User: The target is a DUF2007 domain-containing protein from Cyanobacteriota: MKYFVCNDQLPLAVYREVAAHLSQIDGVATDVLPQTSNTFAYTQSQVGGLEIEIADPASEASTQVEKILAYYSDRFGPWERQST
The starting binder is an antibody Fv: VH: QVQLVQSGAEVKKPGASVKVSCKASGYTFKYYNISWVRQAPGQGIEWMGWINPSDGNTNYAQKVQGRVTMTTDRSTSTAYMDLRSLRSDDTAVYYCARLTIGLKGSYREEYGRDVWGQGTTVTVSS VL: DVVMTQSPLSLPVTLGQPASISCRSSQSIEEDDPNTYLNWFQQRPGQSPRRLIYKISNRDSGVPDRFSGSGSGTDFTLKISRVEAEDVGFYYCMQLGPTTRTFGGGTKVEIK

The predicted pose of the binder on its target:
Amino acid sequence: MKYFVCNDQLPLAVYREVAAHLSQIDGVATDVLPQTSNTFAYTQSQVGGLEIEIADPASEASTQVEKILAYYSDRFGPWERQST
Amino acid sequence: QVQLVQSGAEVKKPGASVKVSCKASGYTFKYYNISWVRQAPGQGIEWMGWINPSDGNTNYAQKVQGRVTMTTDRSTSTAYMDLRSLRSDDTAVYYCARLTIGLKGSYREEYGRDVWGQGTTVTVSS
Amino acid sequence: DVVMTQSPLSLPVTLGQPASISCRSSQSIEEDDPNTYLNWFQQRPGQSPRRLIYKISNRDSGVPDRFSGSGSGTDFTLKISRVEAEDVGFYYCMQLGPTTRTFGGGTKVEIK
Repeated sequence: MKYFVCNDQLPLAVYREVAAHLSQIDGVATDVLPQTSNTFAYTQSQVGGLEIEIADPASEASTQVEKILAYYSDRFGPWERQST
Repeated sequence: QVQLVQSGAEVKKPGASVKVSCKASGYTFKYYNISWVRQAPGQGIEWMGWINPSDGNTNYAQKVQGRVTMTTDRSTSTAYMDLRSLRSDDTAVYYCARLTIGLKGSYREEYGRDVWGQGTTVTVSS
Repeated sequence: DVVMTQSPLSLPVTLGQPASISCRSSQSIEEDDPNTYLNWFQQRPGQSPRRLIYKISNRDSGVPDRFSGSGSGTDFTLKISRVEAEDVGFYYCMQLGPTTRTFGGGTKVEIK
């Protein structure tokens, strides 16, 4: 299972902390993705979001991912989600 | 089977550097962080840092910050630890380890177990 | 930085008797906290460490049921209900967080 989350209130340092937190979960991979430059002014790019891949979505890994995402949403506001 | 296989023993002089390799097999390398720990003779275990193979992000223990670089090569499923400016108190057995939090119901070896390398002895003597 | 303190440092036991090892953390660790975790490891002489217990009280696959973990907050315990000769070695607690790992100082279990 693979999906994408973003929160435009999060700096890169927080995205990297979330990625590290999630990557210690059995069977979970993450990738911090850059902001798409083709959709905005050419002044600079920001972090576009976090891609999450769960090797076995029937395991407890999905529940643990949601707990961690909720921890950060409680502190930084809600995640926007997109299925892939 | 899931394995971490480390490079062989090293003897170094103070001021040199050492690079230890850790080749992973039997699982999808990007799914798990690789930690490096060390154990001096007759001492306990000291965590040095970890690297996330999926994005290359690292975190180092304060004691080795500035002297250590951890990298991965995803094409060969290999992690590396480079420790510079060696001192005699860097003499230790160095381990790479796949350390996960553990989950109930994860039964396949590739998902659910801590795995440790065999260790690499690094001796720093003048 | 989370500090993990183990006691005792050395634990001589008689075969067949119970053993109890304590671990104290400088930071609270709760089983339902997604921010930090507490695991236990065994290191037999001449071997790499091996995980025994994850998330305070869960036995890892292949770990005998004579091993149990308990605790909450800052105080944690590993118990061996009946010590066997193969249980000789070092035992470590470890804190796992999003950016750090910290081991306790270790406890040597030996047969007297």
Where does it sit?

Expert: It covers the target's helix around A20 to Q24, the loop I25 to G27, the strand residues A29 and E53, and the helix from E60 to Y71. All structures and binding changes here come from computer prediction, not measurement. HC and LC mark the binder's heavy and light chains, each numbered sequentially. Each variant is built on and compared with the incumbent, the best design so far.

User: After K to L at position 30 and Y to H at position 32, both in HC CDR-H1, does the binder hold the target more or less avidly?

Expert: Far less avidly, by prediction. HC K30 forms a salt bridge with target E53 and touches A29, while HC Y32 rests against target D26. The variant has no reliable placement. Leucine cannot keep the salt bridge, but either mutation could be responsible.

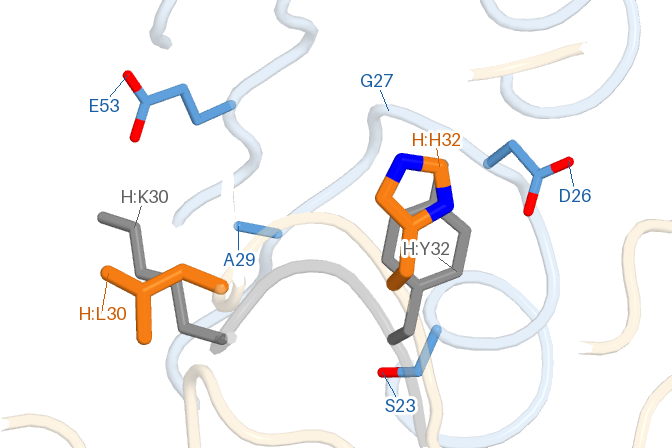
HC K30L and Y32H near target D26, A29 and E53, with old side chains gray, new ones orange and target residues blue. Dashes in these pictures mark polar contacts in a single prediction; only those that persist from model to model count as bonds in the text.

User: Claim: a variant with T to I at position 100, in HC CDR-H3, binds about as well as the incumbent. True or false?

Expert: False; predicted binding is far worse. HC T100 hydrogen-bonds to target D26, and the variant finds no dependable fit. Isoleucine is similarly branched but lacks the hydroxyl, which this carboxylate probably needs.

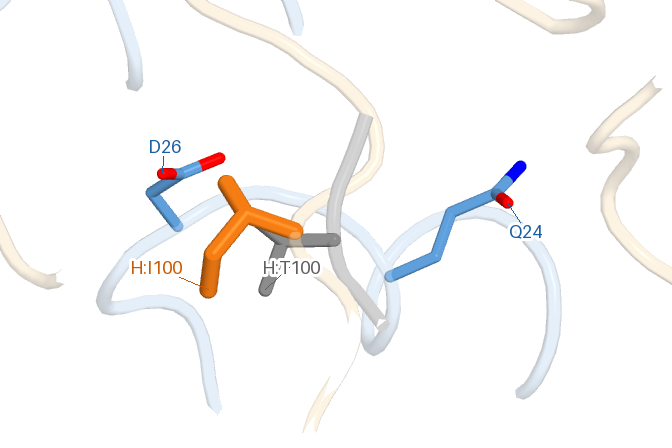
HC T100I overlaid on the earlier pose, with target Q24 and D26.

User: Classify Y to D at position 31 with Y to F at position 32, both HC: enhancing, neutral or detrimental?

Expert: Strongly detrimental to predicted affinity. HC Y31 lies across target G27, A29, E53 and A55 and hydrogen-bonds to E53. The variant's docking is uncertain. Aspartate may repel E53, though the hydroxyl lost from HC Y32, beside target D26, could also matter.

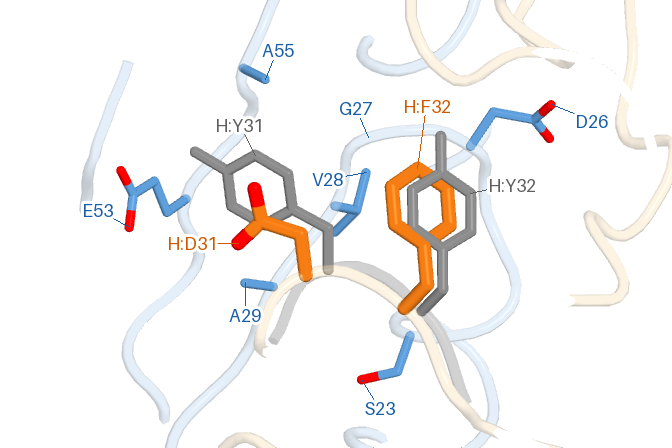
HC Y31D and Y32F overlaid on the earlier pose, with target D26, G27, A29 and E53.

User: With only Y to M at HC position 31, is binding tighter or weaker?

Expert: Much weaker, the prediction suggests, with no trustworthy pose. Methionine is hydrophobic but offers neither a flat ring for target G27 and A29 nor a hydroxyl for E53, so greasiness alone seems insufficient.

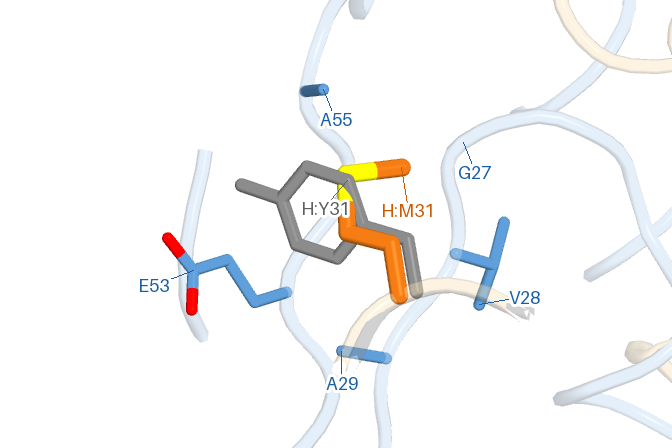
HC Y31M overlaid on the earlier pose, with target G27, A29, E53 and A55.

User: True or false: K to W at position 104, in HC CDR-H3, leaves binding about equal.

Expert: False; modelled binding is far worse. HC K104 hydrogen-bonds to target E60 through its backbone, which tryptophan could in principle also do. Yet no clear binding mode emerges, perhaps because the bulky ring disturbs the loop.

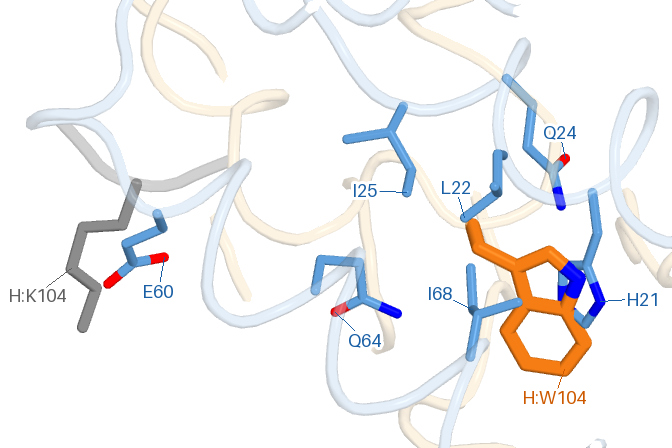
HC K104W overlaid on the earlier pose, with target I25, E60 and Q64.

User: How would you classify R to W at HC position 113?

Expert: Strongly detrimental, as computed. HC R113, in CDR-H3, only grazes target D26, yet the variant cannot be placed reliably. So faint a contact does not explain the loss; the arginine may support the loop's shape.

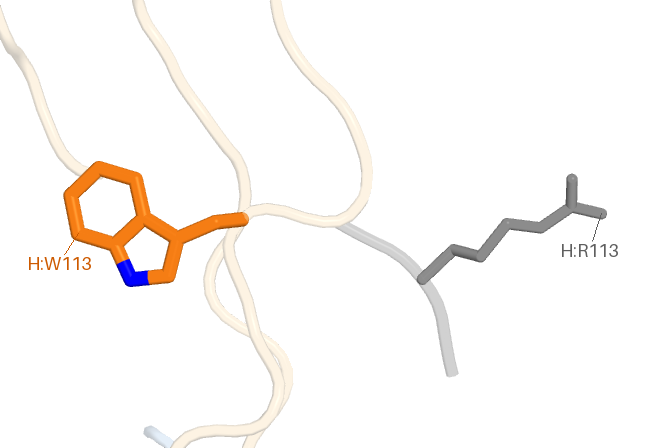
HC R113W overlaid on the earlier pose, with no target residue close enough to draw.

User: After P to N at position 34 and K to Q at position 55, both LC, is binding more or less avid?

Expert: Far less avid, in the prediction. LC P34, in CDR-L1, nestles against target K67, I68 and Y71, and its backbone hydrogen-bonds to H21. LC K55, in CDR-L2, brushes target Q64. The variant's position is unresolved. Losing proline's rigid, nonpolar ring is a plausible cause, but the mutations are not separated.

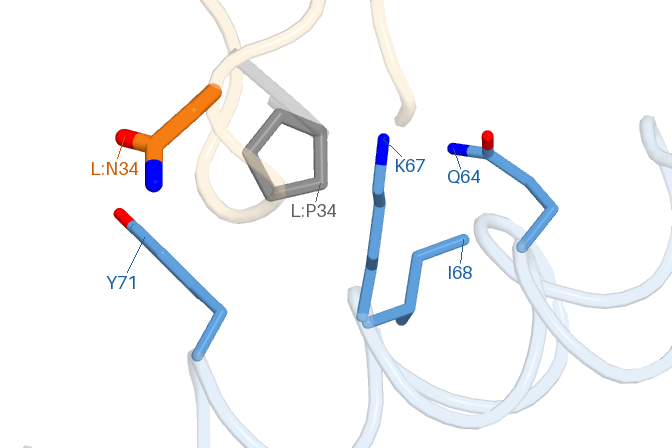
LC P34N overlaid on the earlier pose, with target K67, I68 and Y71.

User: Claim: P to A at position 98, in LC CDR-L3, makes little difference. True?

Expert: False; the variant is predicted to bind better and becomes the incumbent. Alanine touches target H21 as proline does, and HC Y111 gains contact with target D56. The local contacts leave the gain unexplained, though a freer backbone may help the loop settle.

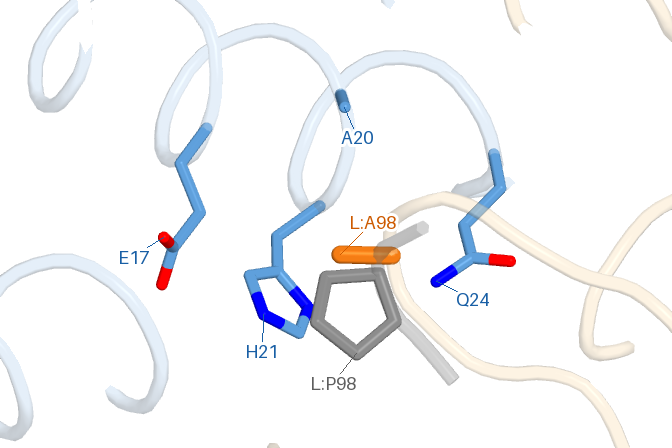
LC P98A with target A20, H21 and Q24.

User: Is G to N at position 105, in HC CDR-H3, enhancing, neutral or detrimental?

Expert: Enhancing, by prediction, and it is carried forward. Glycine makes no lasting contact, while asparagine just reaches target E60. Elsewhere, HC N52 gains a hydrogen bond to the backbone of target T30, so the benefit may be indirect.

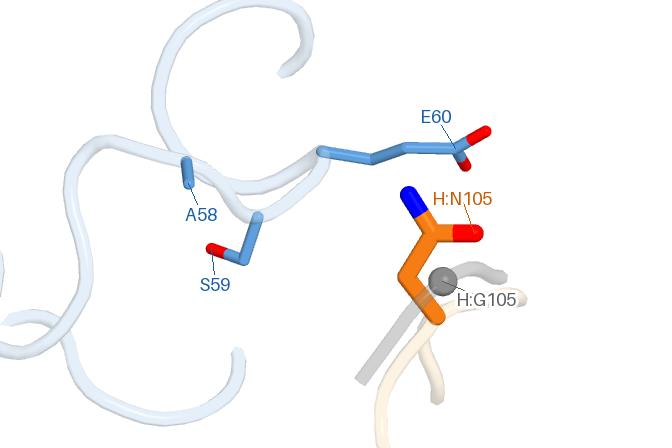
HC G105N with target A58, S59 and E60.

User: Does K to Y at HC position 104 strengthen or weaken binding?

Expert: It greatly weakens predicted binding. In this incumbent the lysine only skims target E60, but tyrosine leaves no credible pose. Together with tryptophan, this suggests that large aromatic rings fit poorly here.

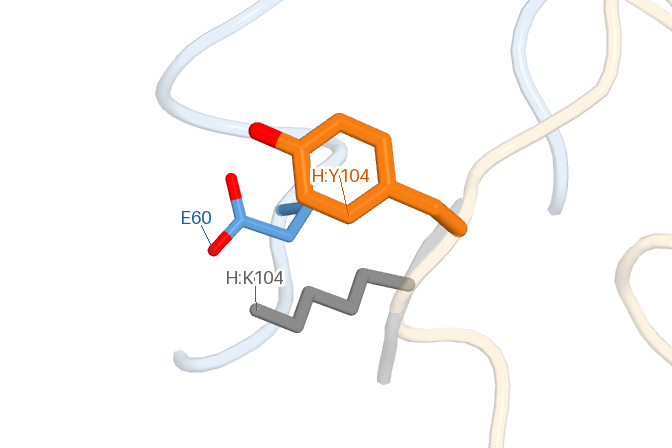
HC K104Y with target E60.

User: Claim: a variant with N to T at position 52 and L to N at position 103, both HC, matches the incumbent. Does it?

Expert: No; it is expected to bind far worse. HC N52, in CDR-H2, hydrogen-bonds to target T30, whereas threonine only brushes S23. HC L103, in CDR-H3, covers target I25, D26, E60 and A61; asparagine hydrogen-bonds to D26 and touches E60 but loses I25 and A61. Lost nonpolar contact and lost bonding to T30 may both contribute.

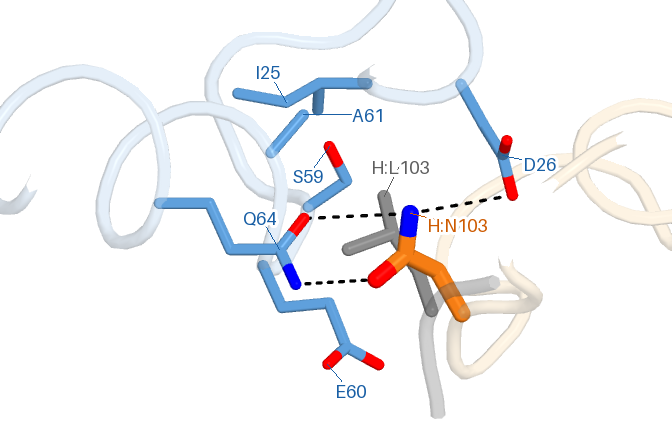
HC L103N with target I25, D26, E60 and A61.

User: Classify Y to N at HC position 31.

Expert: Detrimental to modelled affinity, and the binder adopts a different pose. Instead of tyrosine's patch around target A29 and E53, asparagine touches A61 and hydrogen-bonds with D26, S59 and Q64. As with the other replacements here, the tyrosine seems to help fix the original orientation.

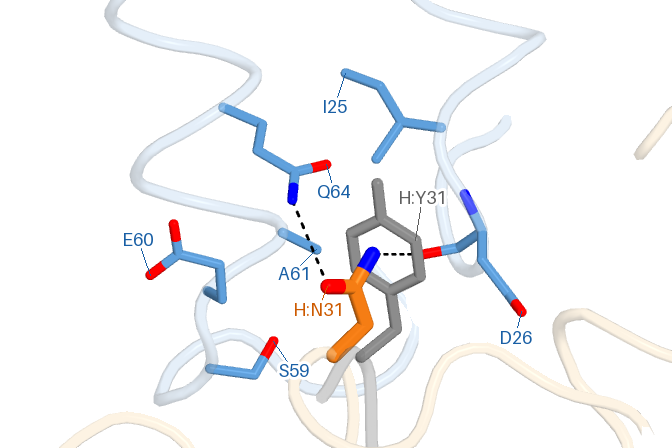
HC Y31N, with the old binder overlaid on the new pose, near target D26, S59, A61 and Q64.

User: After G to H at HC position 102 and K to H at LC position 55, is binding more or less avid?

Expert: Far less avid, as modelled. The backbone of HC G102, in CDR-H3, hydrogen-bonds to target D26, and LC K55 now hydrogen-bonds to target Q64. The variant has no well-defined placement. Histidine might crowd the first site or fall short at the second.

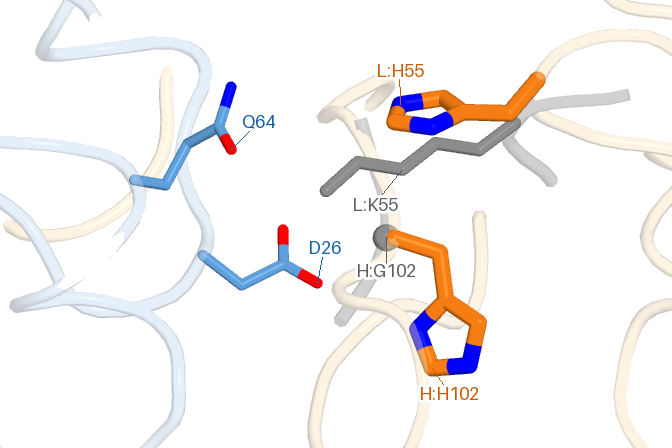
HC G102H and LC K55H with target D26 and Q64.

User: True or false: Y to N at position 111, in HC CDR-H3, gives about equal binding.

Expert: True; predicted binding is about equal, and the incumbent stays. Tyrosine leans on target A55, while asparagine lightly touches D26, G27 and D56. This ring appears dispensable.

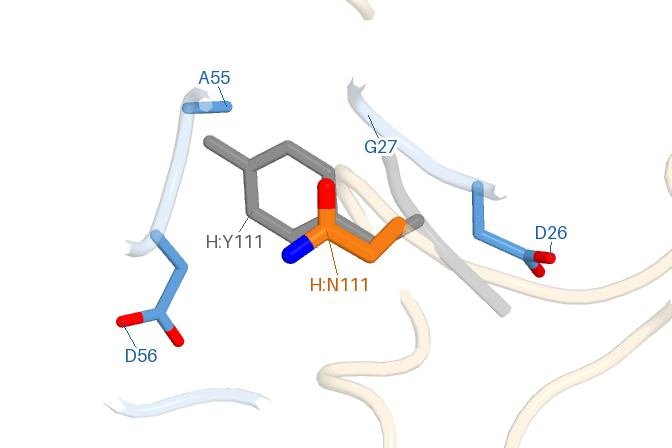
HC Y111N with target D26, G27, A55 and D56.

User: How do W to V at position 50 and I to Q at position 101, both HC, classify?

Expert: Strongly detrimental in the prediction. HC W50, in CDR-H2, contacts target A20 and Q24, and valine keeps neither. HC I101, in CDR-H3, fits against target Q24, I25 and Q64, pairing backbones with Q24; glutamine instead hydrogen-bonds to the backbones of Q24 and D26. The pose shifts, and HC N33 trades target S23 for Q24. The new polar bonds apparently cannot replace the lost packing, though neither mutation is isolated.

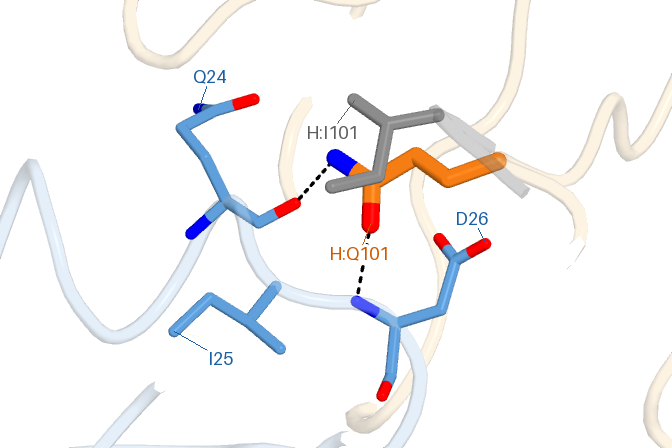
HC I101Q, with the old binder overlaid on the new pose, near target Q24, I25 and D26.

User: With N to T at position 35 and R to Y at position 101, both LC, is binding tighter or weaker?

Expert: Tighter, by prediction, and both mutations join the incumbent. LC T35, in CDR-L1, keeps asparagine's contacts with target H21 and Y71 but drops the hydrogen bond to Y71. LC Y101, in CDR-L3, hydrogen-bonds to target Q24 as arginine does and also presses against it. The LC G97 backbone gains a bond to Q24, while HC N52 loses its bond to the target T30 backbone. A snugger fit around Q24 may explain the gain, but credit belongs to the pair.

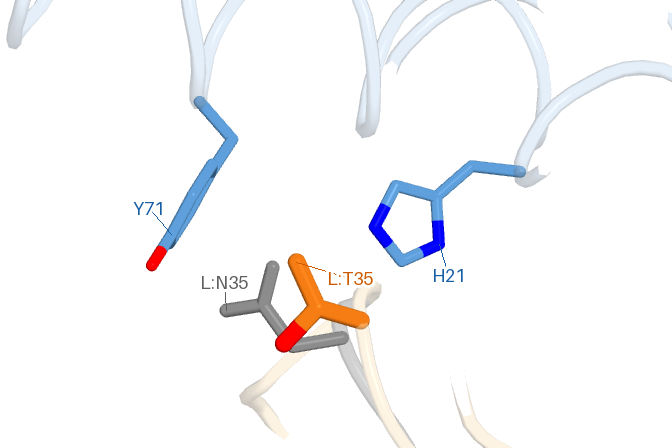
LC N35T with target H21 and Y71.

User: Claim: K to E at HC position 104 leaves binding about equal. True or false?

Expert: True, as computed, so the incumbent stays. Lysine rests against target E60; glutamate makes a backbone hydrogen bond to it while bringing a like charge close. Since charge reversal is tolerated and aromatics are not, a slim, flexible shape probably matters more than charge.

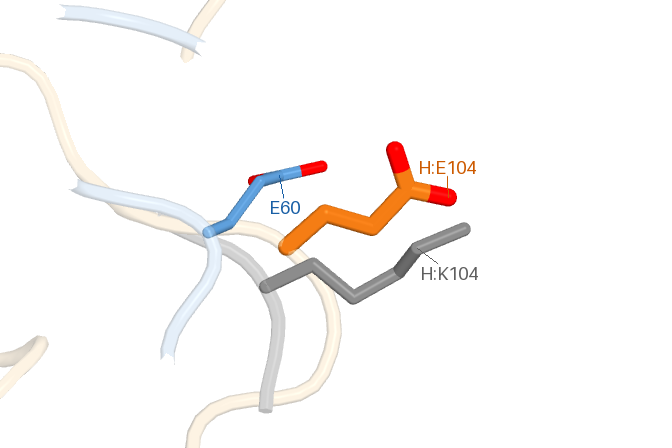
HC K104E with target E60.

User: Which design is best overall?

Expert: It carries G to N at HC position 105 and, on the LC, N to T at position 35, P to A at position 98 and R to Y at position 101. It is predicted to bind far better than the start, with a confidently modelled interface: VH: QVQLVQSGAEVKKPGASVKVSCKASGYTFKYYNISWVRQAPGQGIEWMGWINPSDGNTNYAQKVQGRVTMTTDRSTSTAYMDLRSLRSDDTAVYYCARLTIGLKNSYREEYGRDVWGQGTTVTVSS VL: DVVMTQSPLSLPVTLGQPASISCRSSQSIEEDDPTTYLNWFQQRPGQSPRRLIYKISNRDSGVPDRFSGSGSGTDFTLKISRVEAEDVGFYYCMQLGATTYTFGGGTKVEIK

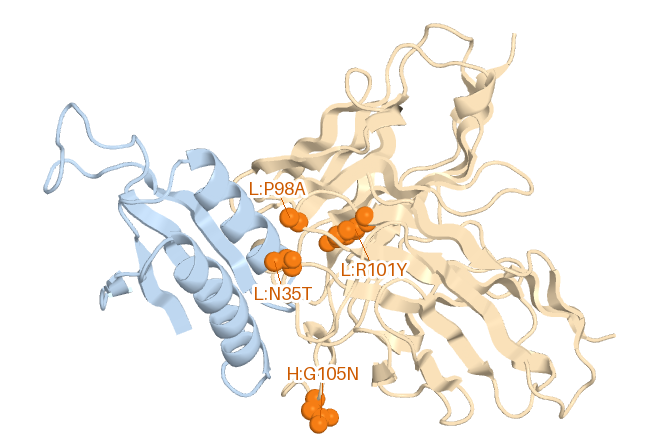
The whole final complex, with the target pale blue, the binder pale orange and side chains that differ from the start as orange spheres.

User: What does this target want from a binder?

Expert: The predictions favor a hydroxyl at HC 100 for target D26 and tyrosine at HC 31 for the patch around target A29 and E53. Around target H21 and Q24, they favor alanine at LC 98, and threonine at LC 35 paired with tyrosine at LC 101. Asparagine at HC 105 and arginine at HC 113 are also preferred, perhaps indirectly.

Evidence from paired mutations, which is less certain, supports keeping HC K30 for target E53, a small HC G102 beside D26, and the nonpolar HC W50, I101, L103 and LC P34 against the target's helices and adjoining loop. HC 111 tolerates asparagine, and HC 104 tolerates either charge. The predictions disfavor aromatic bulk at HC 104 and trading close nonpolar packing for extra hydrogen bonds.